# Fitting a minibinder to a helical face of a viral portal protein

This site posed the problem of covering exposed aromatic and methionine side chains without stranding the charged groups scattered among them. The target was the portal protein of Prokaryotic dsDNA virus sp., possibly just one domain of it. The structures and effects on binding described here all came from computation, not from experiment.

Target sequence: MGFDLSGLNPKMNVKLDDTSVYGMIESIQDWKQRWEMQDQLSKEDRTKYWEQMDKYHDDNPGIYFRNNVWWWRPLWEFVCEHCDDILTEKEMTSGSYNDGRKINEKKSIDIADRLMDLIEDGTVDRYSKDYEKQRAKMEKSDDKDVKFMASYPFSKDNVERFALFCKESGGFTIC

Starting binder, 65 residues: REERIRRMLFRLILAYIDYYEALARGEPLPPSPPVDPSIFEGKTREEVKEIARARARELEAALLA

Folding the sequences together gives this model.
């Protein structure tokens, strides 16, 4: 189970290499043809495809962001705690339910700038320490629901990745 | 502090709902609290949500005490 975020108008820092395995397939407009060509790839070309796709997204971080549910929910909790003046209650709830809601470009940039400030001033480091302390306490609980809640991770790296995505996405959907 | 606990307990509510919906659809089960799925038999989505909320209220009181 995962949360996939797509940039609505991402900044394109590096052009798609349309001579690469990934670039040739991605340039095809018909999704059915793209799927069929992916399915026909040799093992070697399939490896190239994924490597080239990963590089393209690394070069253009506003295109796509994904977490599984374990990483997404603590991240979104942090974002909602610190960006409740930017996000409406409906937007905060939609991010939890994966319902395809759009966050506009202005809000996306405001979130990114807020998160970058919180990274630079040490707030994310302090939050991460408190998070691990609370998780360690919950892990020791006799209550199975409390122990389950201790399984959700949080990291500064994930906040950094999300902030960069938000900064360059031009707005995004949460699916 | 209290708001952080409520947000954390909300992830438990969501985990109950995700598990119920995967069961109802015959889909692969997501990570879930170790609950007996029989507690969901004959329940609507809203009834499952209420079970999860009642559980969260119990834990909130204990965690804040």
């Amino acid at each position: 189970m995962g949360f996939d975020l797509s940039g609505l108008n991402p900044k394109m820092n590096v052009k798609l290499d349309d001579t690469s395995v990934y670039g040739m397939i991605e340039s095809i407009q018909d999704w059915k043809q793209r799927w069929e060509m992916q399915d026909q790839l040799s093992k070697e070309d399939r490896t190239k495809y994924w490597e080239q796709m990963d590089k393209y997204h690394d070069d253009n971080p506003g295109i796509y962001f994904r977490n599984n549910v374990w990483w997404w929910r603590p991240l979104w909790e942090f974002v909602c705690e610190h960006c409740d003046d930017i996000l409406t209650e409906k937007e905060m709830t939609s991010g939890s339910y994966n319902d395809g809601r759009k966050i506009n470009e202005k809000k996306s940039i405001d979130i990114a700038d807020r998160l970058m400030d919180l990274i630079e001033d040490g707030t994310v480091d302090r939050y991460s320490k408190d998070y691990e302390k609370q998780r360690a306490k919950m892990e020791k609980s006799d209550d199975k629901d409390v122990k389950f809640m201790a399984s959700y991770p949080f990291s500064k790296d994930n906040v950094e990745r999300f902030a960069l995505f938000c900064k360059e996405s031009g707005g995004f959907t949460i699916c | 502090r209290e708001e952080r606990i409520r947000r954390m307990l909300f992830r438990l509510i969501l985990a109950y709902i995700d598990y119920y919906e995967a069961l109802a659809r015959g889909e692969p089960l997501p990570p879930s609290p170790p609950v007996d799925p029989s507690i969901f038999e004959g329940k609507t989505r809203e009834e499952v949500k209420e079970i999860a909320r009642a559980r969260a209220r119990e834990l909130e009181a204990a965690l804040l005490a």

The binder laid its first helix across the target from Glu77 and Tyr131 to Phe148 and Met149. The following loop passed the target's Trp70 and Phe148, and the second helix reached its Asp143 and Asp145. Each design was built on the running best and compared with it.

## The first helix and the adjoining loop

The first design made S32N in the binder's loop, where serine only grazed the target's Phe148. Computed binding went down. The asparagine hydrogen-bonded to the target's Glu139 and lay against Lys147, but the pose shifted and binder Arg4 lost its salt bridge to target Glu81. The new contacts apparently did not repay that displacement.

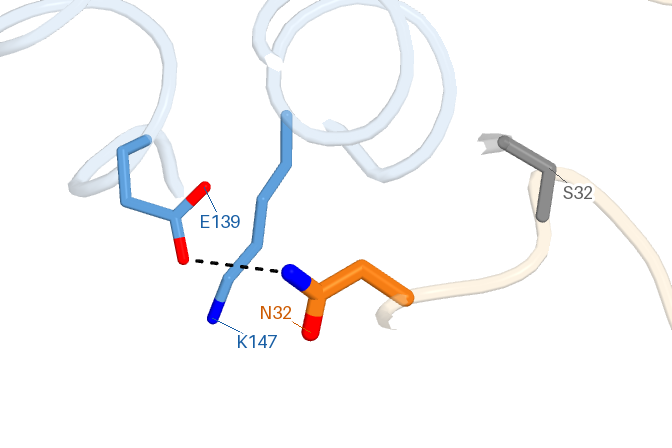
S32N beside target Glu139 and Lys147, with the old binder laid onto the new pose, the old side chain gray, the new one orange and target residues blue. The close-ups each come from a single predicted structure, whose polar contacts are dashed; the text follows the consensus of the predictions, so the two can differ.

R11K replaced a first-helix arginine that formed a salt bridge with the target's Glu77, hydrogen-bonded to Tyr131 and the Met149 backbone, and leaned on Met149 and Tyr152. The design was far inferior by the score, and no reliable pose emerged. Positive charge alone was evidently insufficient: lysine probably reproduced neither arginine's spread of hydrogen bonds nor a snug nonpolar fit.

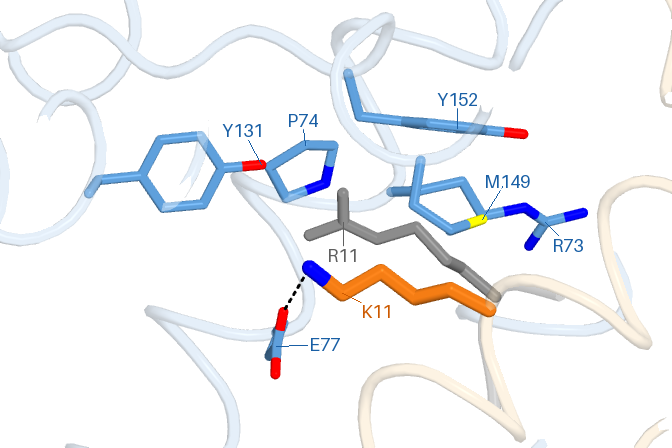
R11K with target Arg73, Pro74, Glu77, Tyr131, Met149 and Tyr152.

R7T+P33F changed a helix arginine resting on the target's Glu77 and Cys80, and a loop proline resting on its Phe148. The pair was predicted to weaken binding greatly, and the binder could not be placed with confidence. Losing proline's backbone restraint may have mattered, though the mutations were not separated.

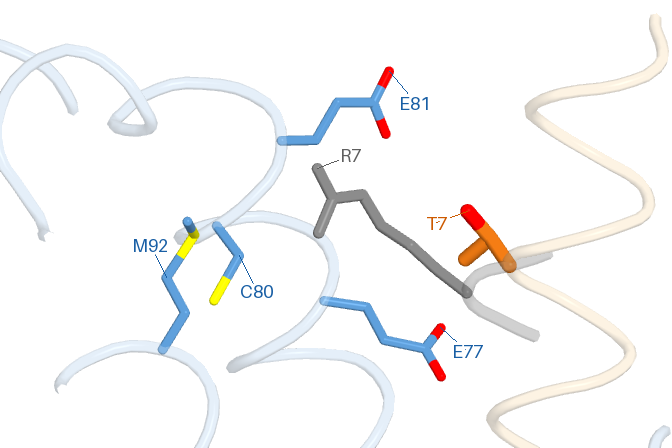
R7T with target Glu77, Cys80, Glu81 and Met92.

In L12V+P31W, the original helix leucine touched the target's Asp145, Phe148 and Met149, while the loop proline touched its Trp70. Predicted binding was sharply reduced, with no dependable pose. Valine is shorter and less suited to a helix, and tryptophan is much bulkier than proline, so either could have spoiled the fit.

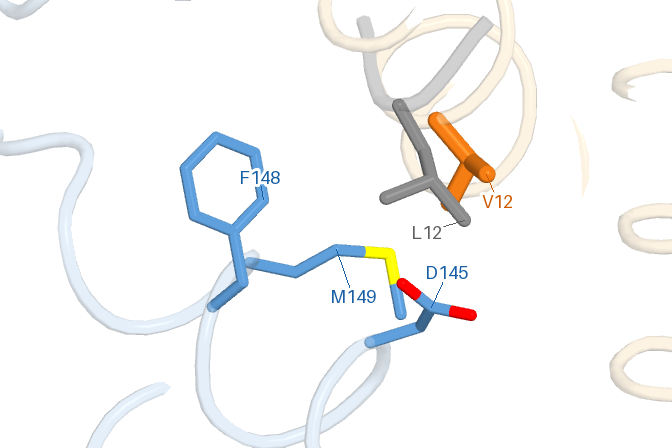
L12V with target Asp145, Phe148 and Met149.

L29F altered a loop leucine that had no consistent contact with the target. It was predicted to improve binding and became the running best. The phenylalanine made no stable contact either, but binder Pro31 and Pro34 both gained contact with target Phe148. The ring may have helped indirectly by settling the loop.

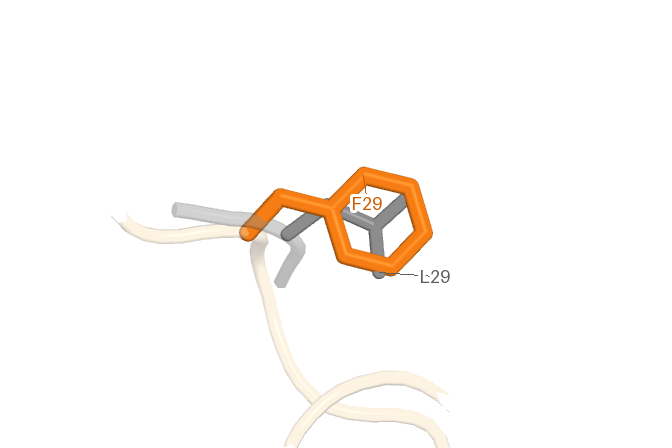
L29F, with no target residue near enough to be drawn.

R11E+L12I changed neighbours in the first helix. The arginine was engaging the target's Arg73, Glu77, Tyr131, Met149 and Tyr152, and the leucine its Asp145, Phe148 and Met149. Computed binding fell steeply, and the pose was uncertain. Glutamate would put negative charge near target Glu77, while isoleucine would add branching close to the backbone; either or both could have been responsible.

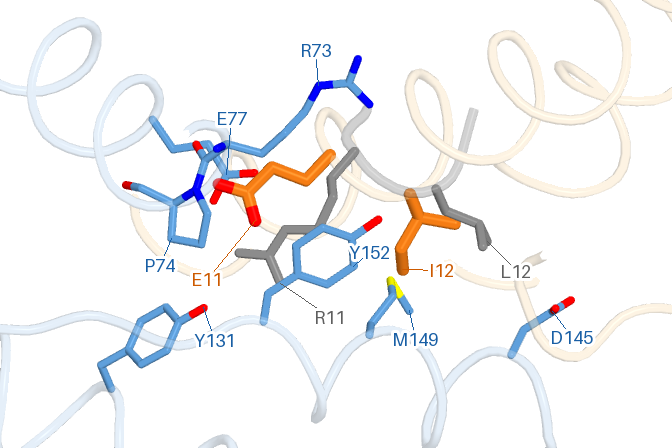
R11E+L12I laid onto the earlier design's pose, with target Arg73, Glu77, Tyr131, Asp145, Met149 and Tyr152 among the residues drawn.

P30M replaced a loop proline with no lasting target contact. This design was superior by the score, so the mutation was carried forward alongside L29F. The methionine only brushed the target's Trp70. Elsewhere, binder Arg4 exchanged target Glu81 and Tyr127 for Gln134, and binder Met8 and Phe10 gained target Met149 and Ser96, respectively. A small reseating of the helix may have mattered more than the methionine's own contact.

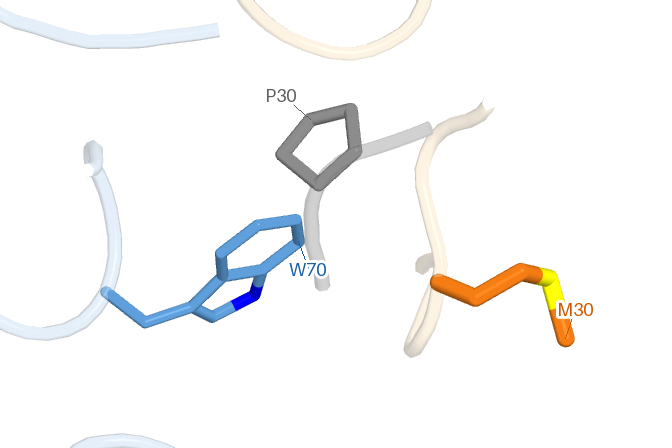
P30M near target Trp70, with the old binder laid onto the new pose.

## Around the target's Glu77 and Tyr97

F10R removed a first-helix ring that lay against the target's Ser96 and Tyr97. Predicted binding was essentially unchanged, and the mutation was not retained. The arginine found no regular partner, while binder Arg45 came against target Tyr97. The ring seemed dispensable, perhaps because another residue could cover that surface.

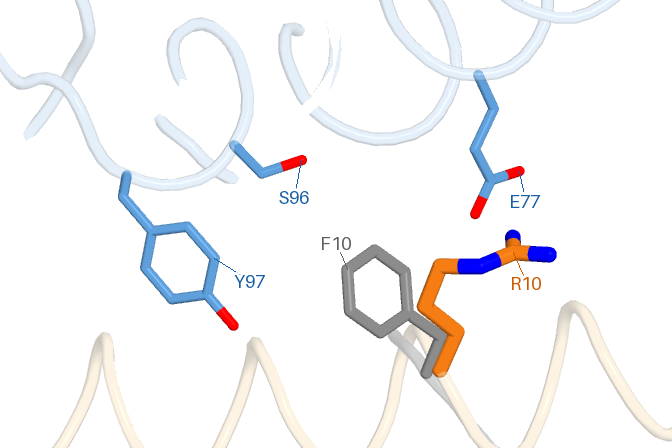
F10R with target Glu77, Ser96 and Tyr97.

A24K+S32N combined a change at a first-helix alanine, which had no persistent target contact, with one at the loop serine skimming target Phe148. The combination was predicted to impair binding severely. The lysine stayed clear of the target and the asparagine merely skimmed Phe148, while binder Arg45 and Lys49 lost target Tyr97. S32N had been unfavorable alone on the starting binder, but the lysine's share remained unknown.

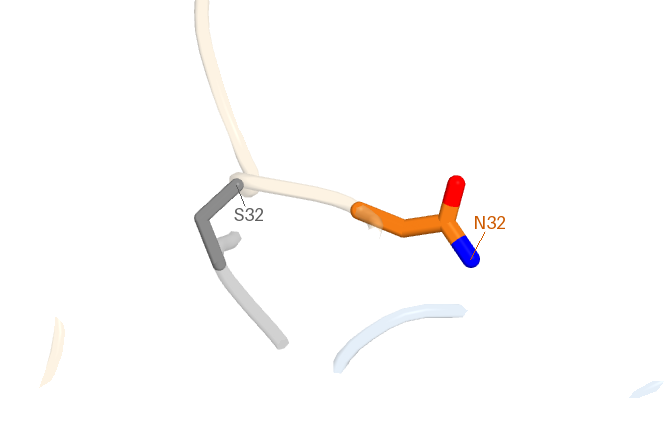
S32N with the old binder laid onto the new pose and no target residue near enough to be drawn.

R7T+R11I replaced two first-helix arginines. Binder Arg7 touched target Glu77 and formed a salt bridge with Glu81; binder Arg11 paired with target Glu77, hydrogen-bonded to Tyr131 and contacted Met149 and Tyr152. Computed binding went up, and both mutations joined the running best. The threonine stayed against target Glu77, and the isoleucine nestled among target Arg73, Pro74, Glu77 and Tyr152. Binder Arg4 regained its salt bridge to target Glu81. Compact nonpolar packing plausibly substituted for the arginine network in a way lysine had not, although neither mutation was tested alone.

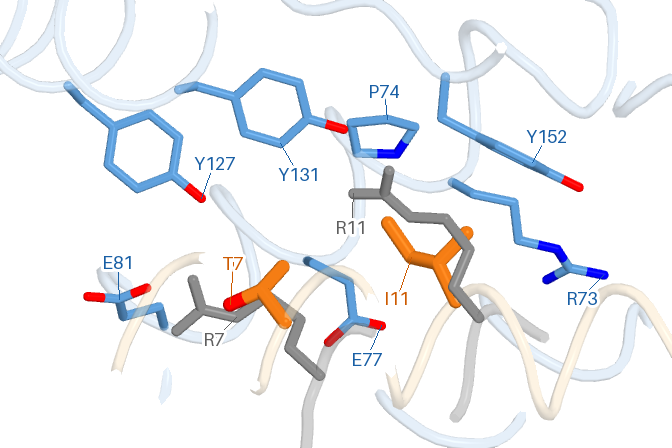
R7T+R11I with target Arg73, Pro74, Glu77, Glu81, Tyr127, Tyr131 and Tyr152.

## Around the target's Met138 and Phe148

P33D exchanged the loop proline lying on target Phe148 for an acid. Predicted binding was greatly reduced. The aspartate's backbone hydrogen-bonded to target Lys144, but the residue no longer covered Phe148, and binder Leu12 lost that ring too. A charged, more flexible residue was probably a poor substitute for proline against an aromatic surface.

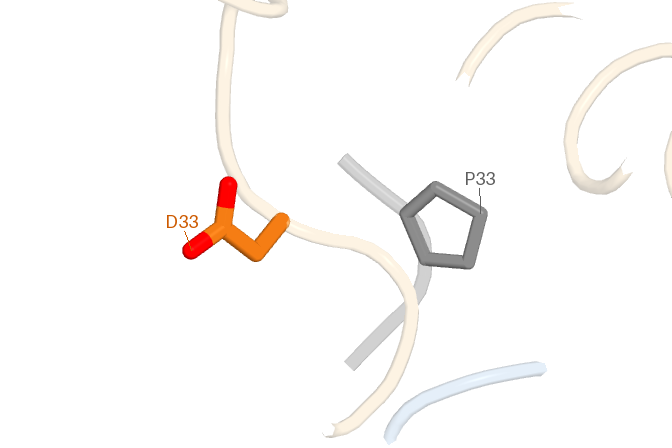
P33D with the old binder laid onto the new pose and no target residue near enough to be drawn.

I5F enlarged an early first-helix residue that touched the target's Gln134. The result was inferior by the score. The phenylalanine reached target Met138 and Val146, while binder Leu59 and Leu63 lost target Asp145 and Val146, respectively. The ring may have gained its place at the second helix's expense.

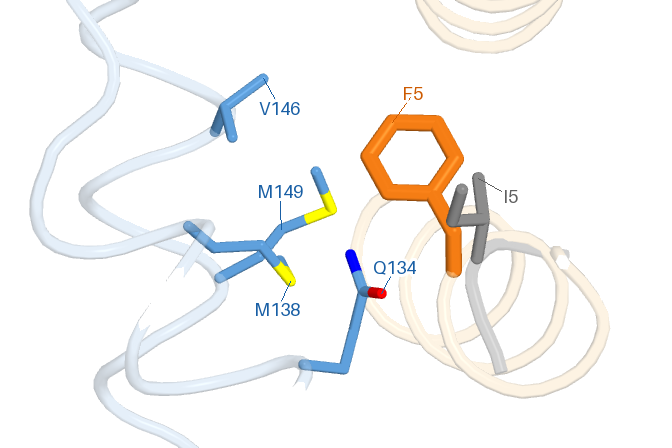
I5F with target Gln134, Met138, Val146 and Met149.

L12M changed the helix leucine set against target Phe148 and Met149. Computed binding hardly moved, and leucine was kept. Methionine preserved both contacts. With the earlier valine and isoleucine designs, this suggested a preference for side chains unbranched next to the backbone, though both of those designs had carried another mutation.

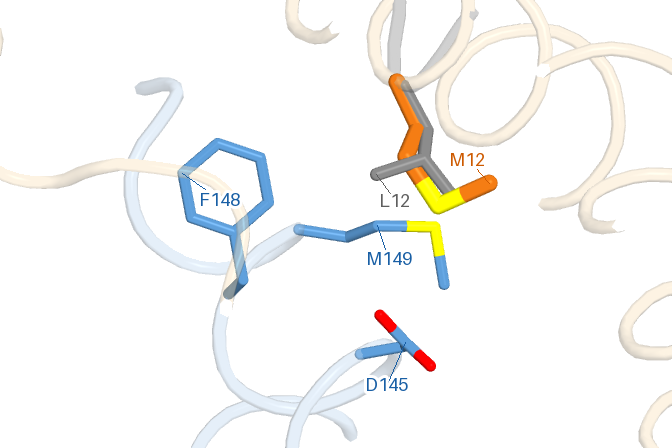
L12M with target Asp145, Phe148 and Met149.

F10M+A15Y altered two helix residues, a phenylalanine now touching target Glu77 and an alanine facing target Phe148. Together they were predicted to weaken binding markedly. The methionine kept Glu77, and the tyrosine contacted target Phe148 and Tyr152 and hydrogen-bonded to Asp145. However, binder Pro31 lost its backbone hydrogen bond to target Trp70. Since position 10 had tolerated arginine, crowding by the tyrosine was the likelier cause, though it was not isolated.

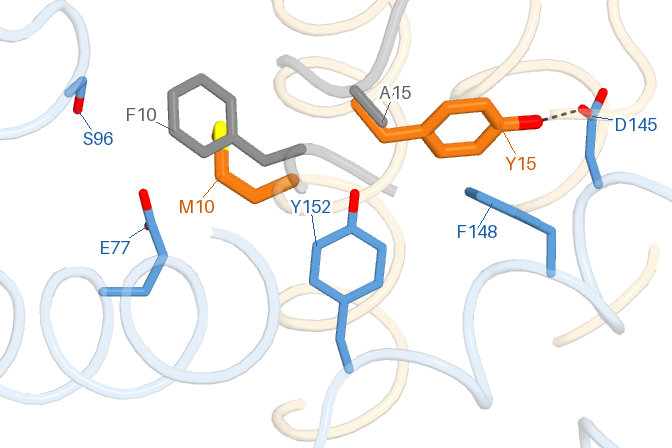
F10M+A15Y with target Glu77, Ser96, Asp145, Phe148 and Tyr152.

P33V put a small hydrophobic residue in place of the loop proline on target Phe148. By the score, it was far inferior. Valine still touched that ring, but binder Pro31 lost both Phe148 and its hydrogen bond to target Trp70. Every design replacing binder Pro33 had fared poorly, suggesting that its control of loop shape mattered beyond its nonpolar surface.

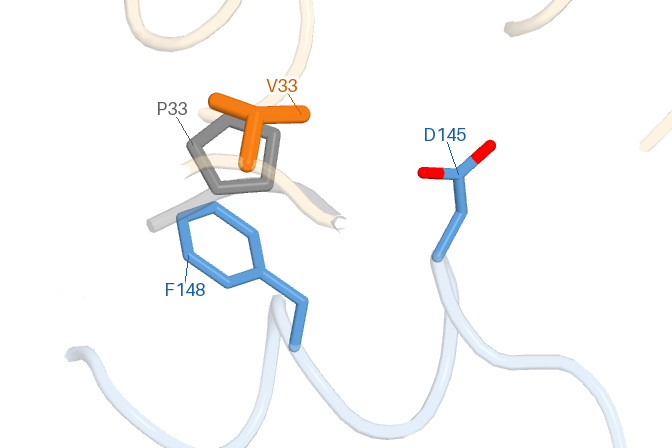
P33V with target Asp145 and Phe148.

## The edges of the interface

F29I removed the loop phenylalanine, which by now lay against the target's Met1, Val69 and Trp70. Predicted binding was reduced. Isoleucine held none of these contacts, and binder Pro31 again lost its hydrogen bond to target Trp70. Phenylalanine had thus outscored both leucine and isoleucine, probably because its broad ring better supported the loop and could reach this patch.

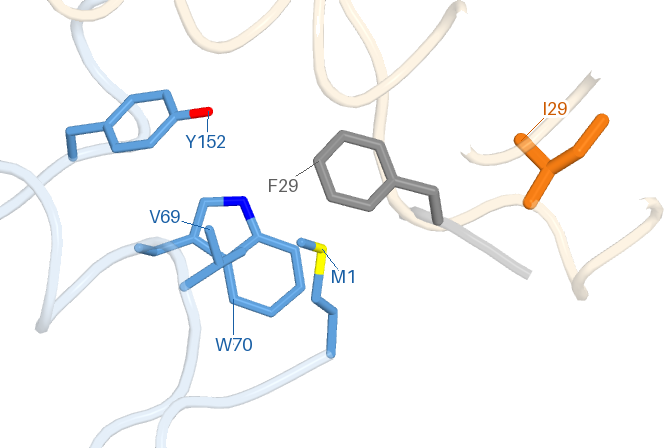
F29I with target Met1, Val69, Trp70 and Tyr152.

R1E reversed the charge of the binder's first residue, which had only glancing contact with target Asp130 and Gln134. It made no appreciable difference to computed binding and was not adopted. The glutamate was similarly loose beside target Gln134 and Lys137, consistent with an exposed terminus contributing little.

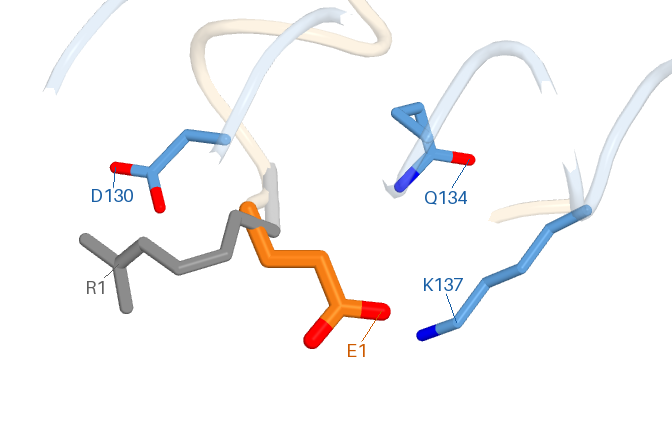
R1E with target Asp130, Gln134 and Lys137.

A22I enlarged a first-helix alanine that just reached the target's Met1. The mutation was predicted to impair binding heavily. Isoleucine made fuller contact with Met1, but binder Phe29 lost both Met1 and the target's Val69. The added bulk seemed to compete with the loop's ring for the same space.

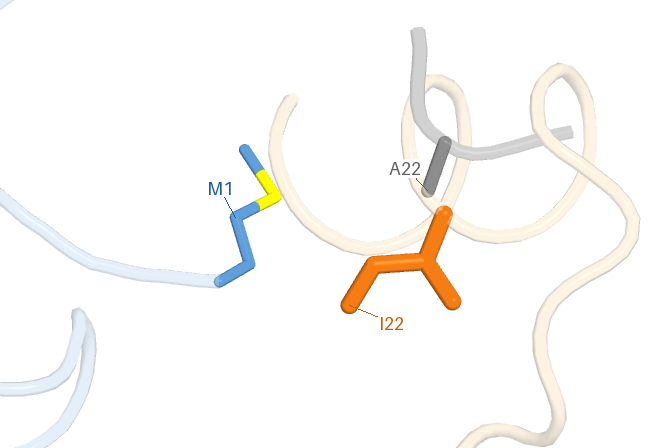
A22I with target Met1.

## The whole interface

The best design overall carried R7T+R11I+L29F+P30M. It was far superior to the start by the score, and its interface was predicted with confidence.

Final sequence: REERIRTMLFILILAYIDYYEALARGEPFMPSPPVDPSIFEGKTREEVKEIARARARELEAALLA

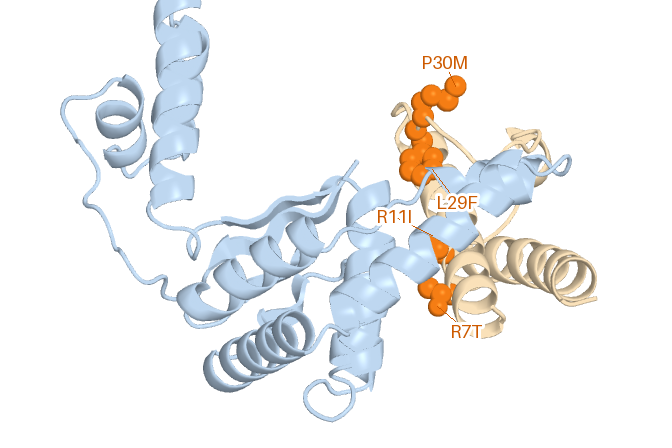
The final complex, with the target pale blue, the binder pale orange and side chains that differ from the start shown as orange spheres.

The predictions favored a largely nonpolar first-helix face. Binder Met8 lay among the target's Tyr131, Gln134, Arg135 and Met138, and Leu9 and Leu14 covered target Met149 and Tyr97, respectively, although these positions were never varied. Position 11 suited isoleucine, paired with threonine at 7, against target Pro74 and Tyr152. Position 12 accepted leucine or methionine against target Phe148 and Met149.

In the loop, the predictions favored phenylalanine at 29 beside target Val69 and Trp70, methionine at 30 and proline at 33, with binder Pro31 and Pro34 also covering target Phe148. Around the rim, untested salt bridges joined binder Arg4 to target Glu81 and Asp130, binder Asp18 to target Arg73, and binder Arg55 to target Asp143 and Asp145. Binder positions 1 and 10 appeared tolerant.

The predictions argued against lysine at binder position 11, asparagine at 32, replacement of Pro33 and extra bulk at 5 or 22. With less certainty, they also disfavored glutamate at 11, valine or isoleucine at 12 and large rings at 15 or 31. New contacts tended not to improve computed binding when they displaced existing ones, especially those of the loop around the target's Val69, Trp70 and Phe148.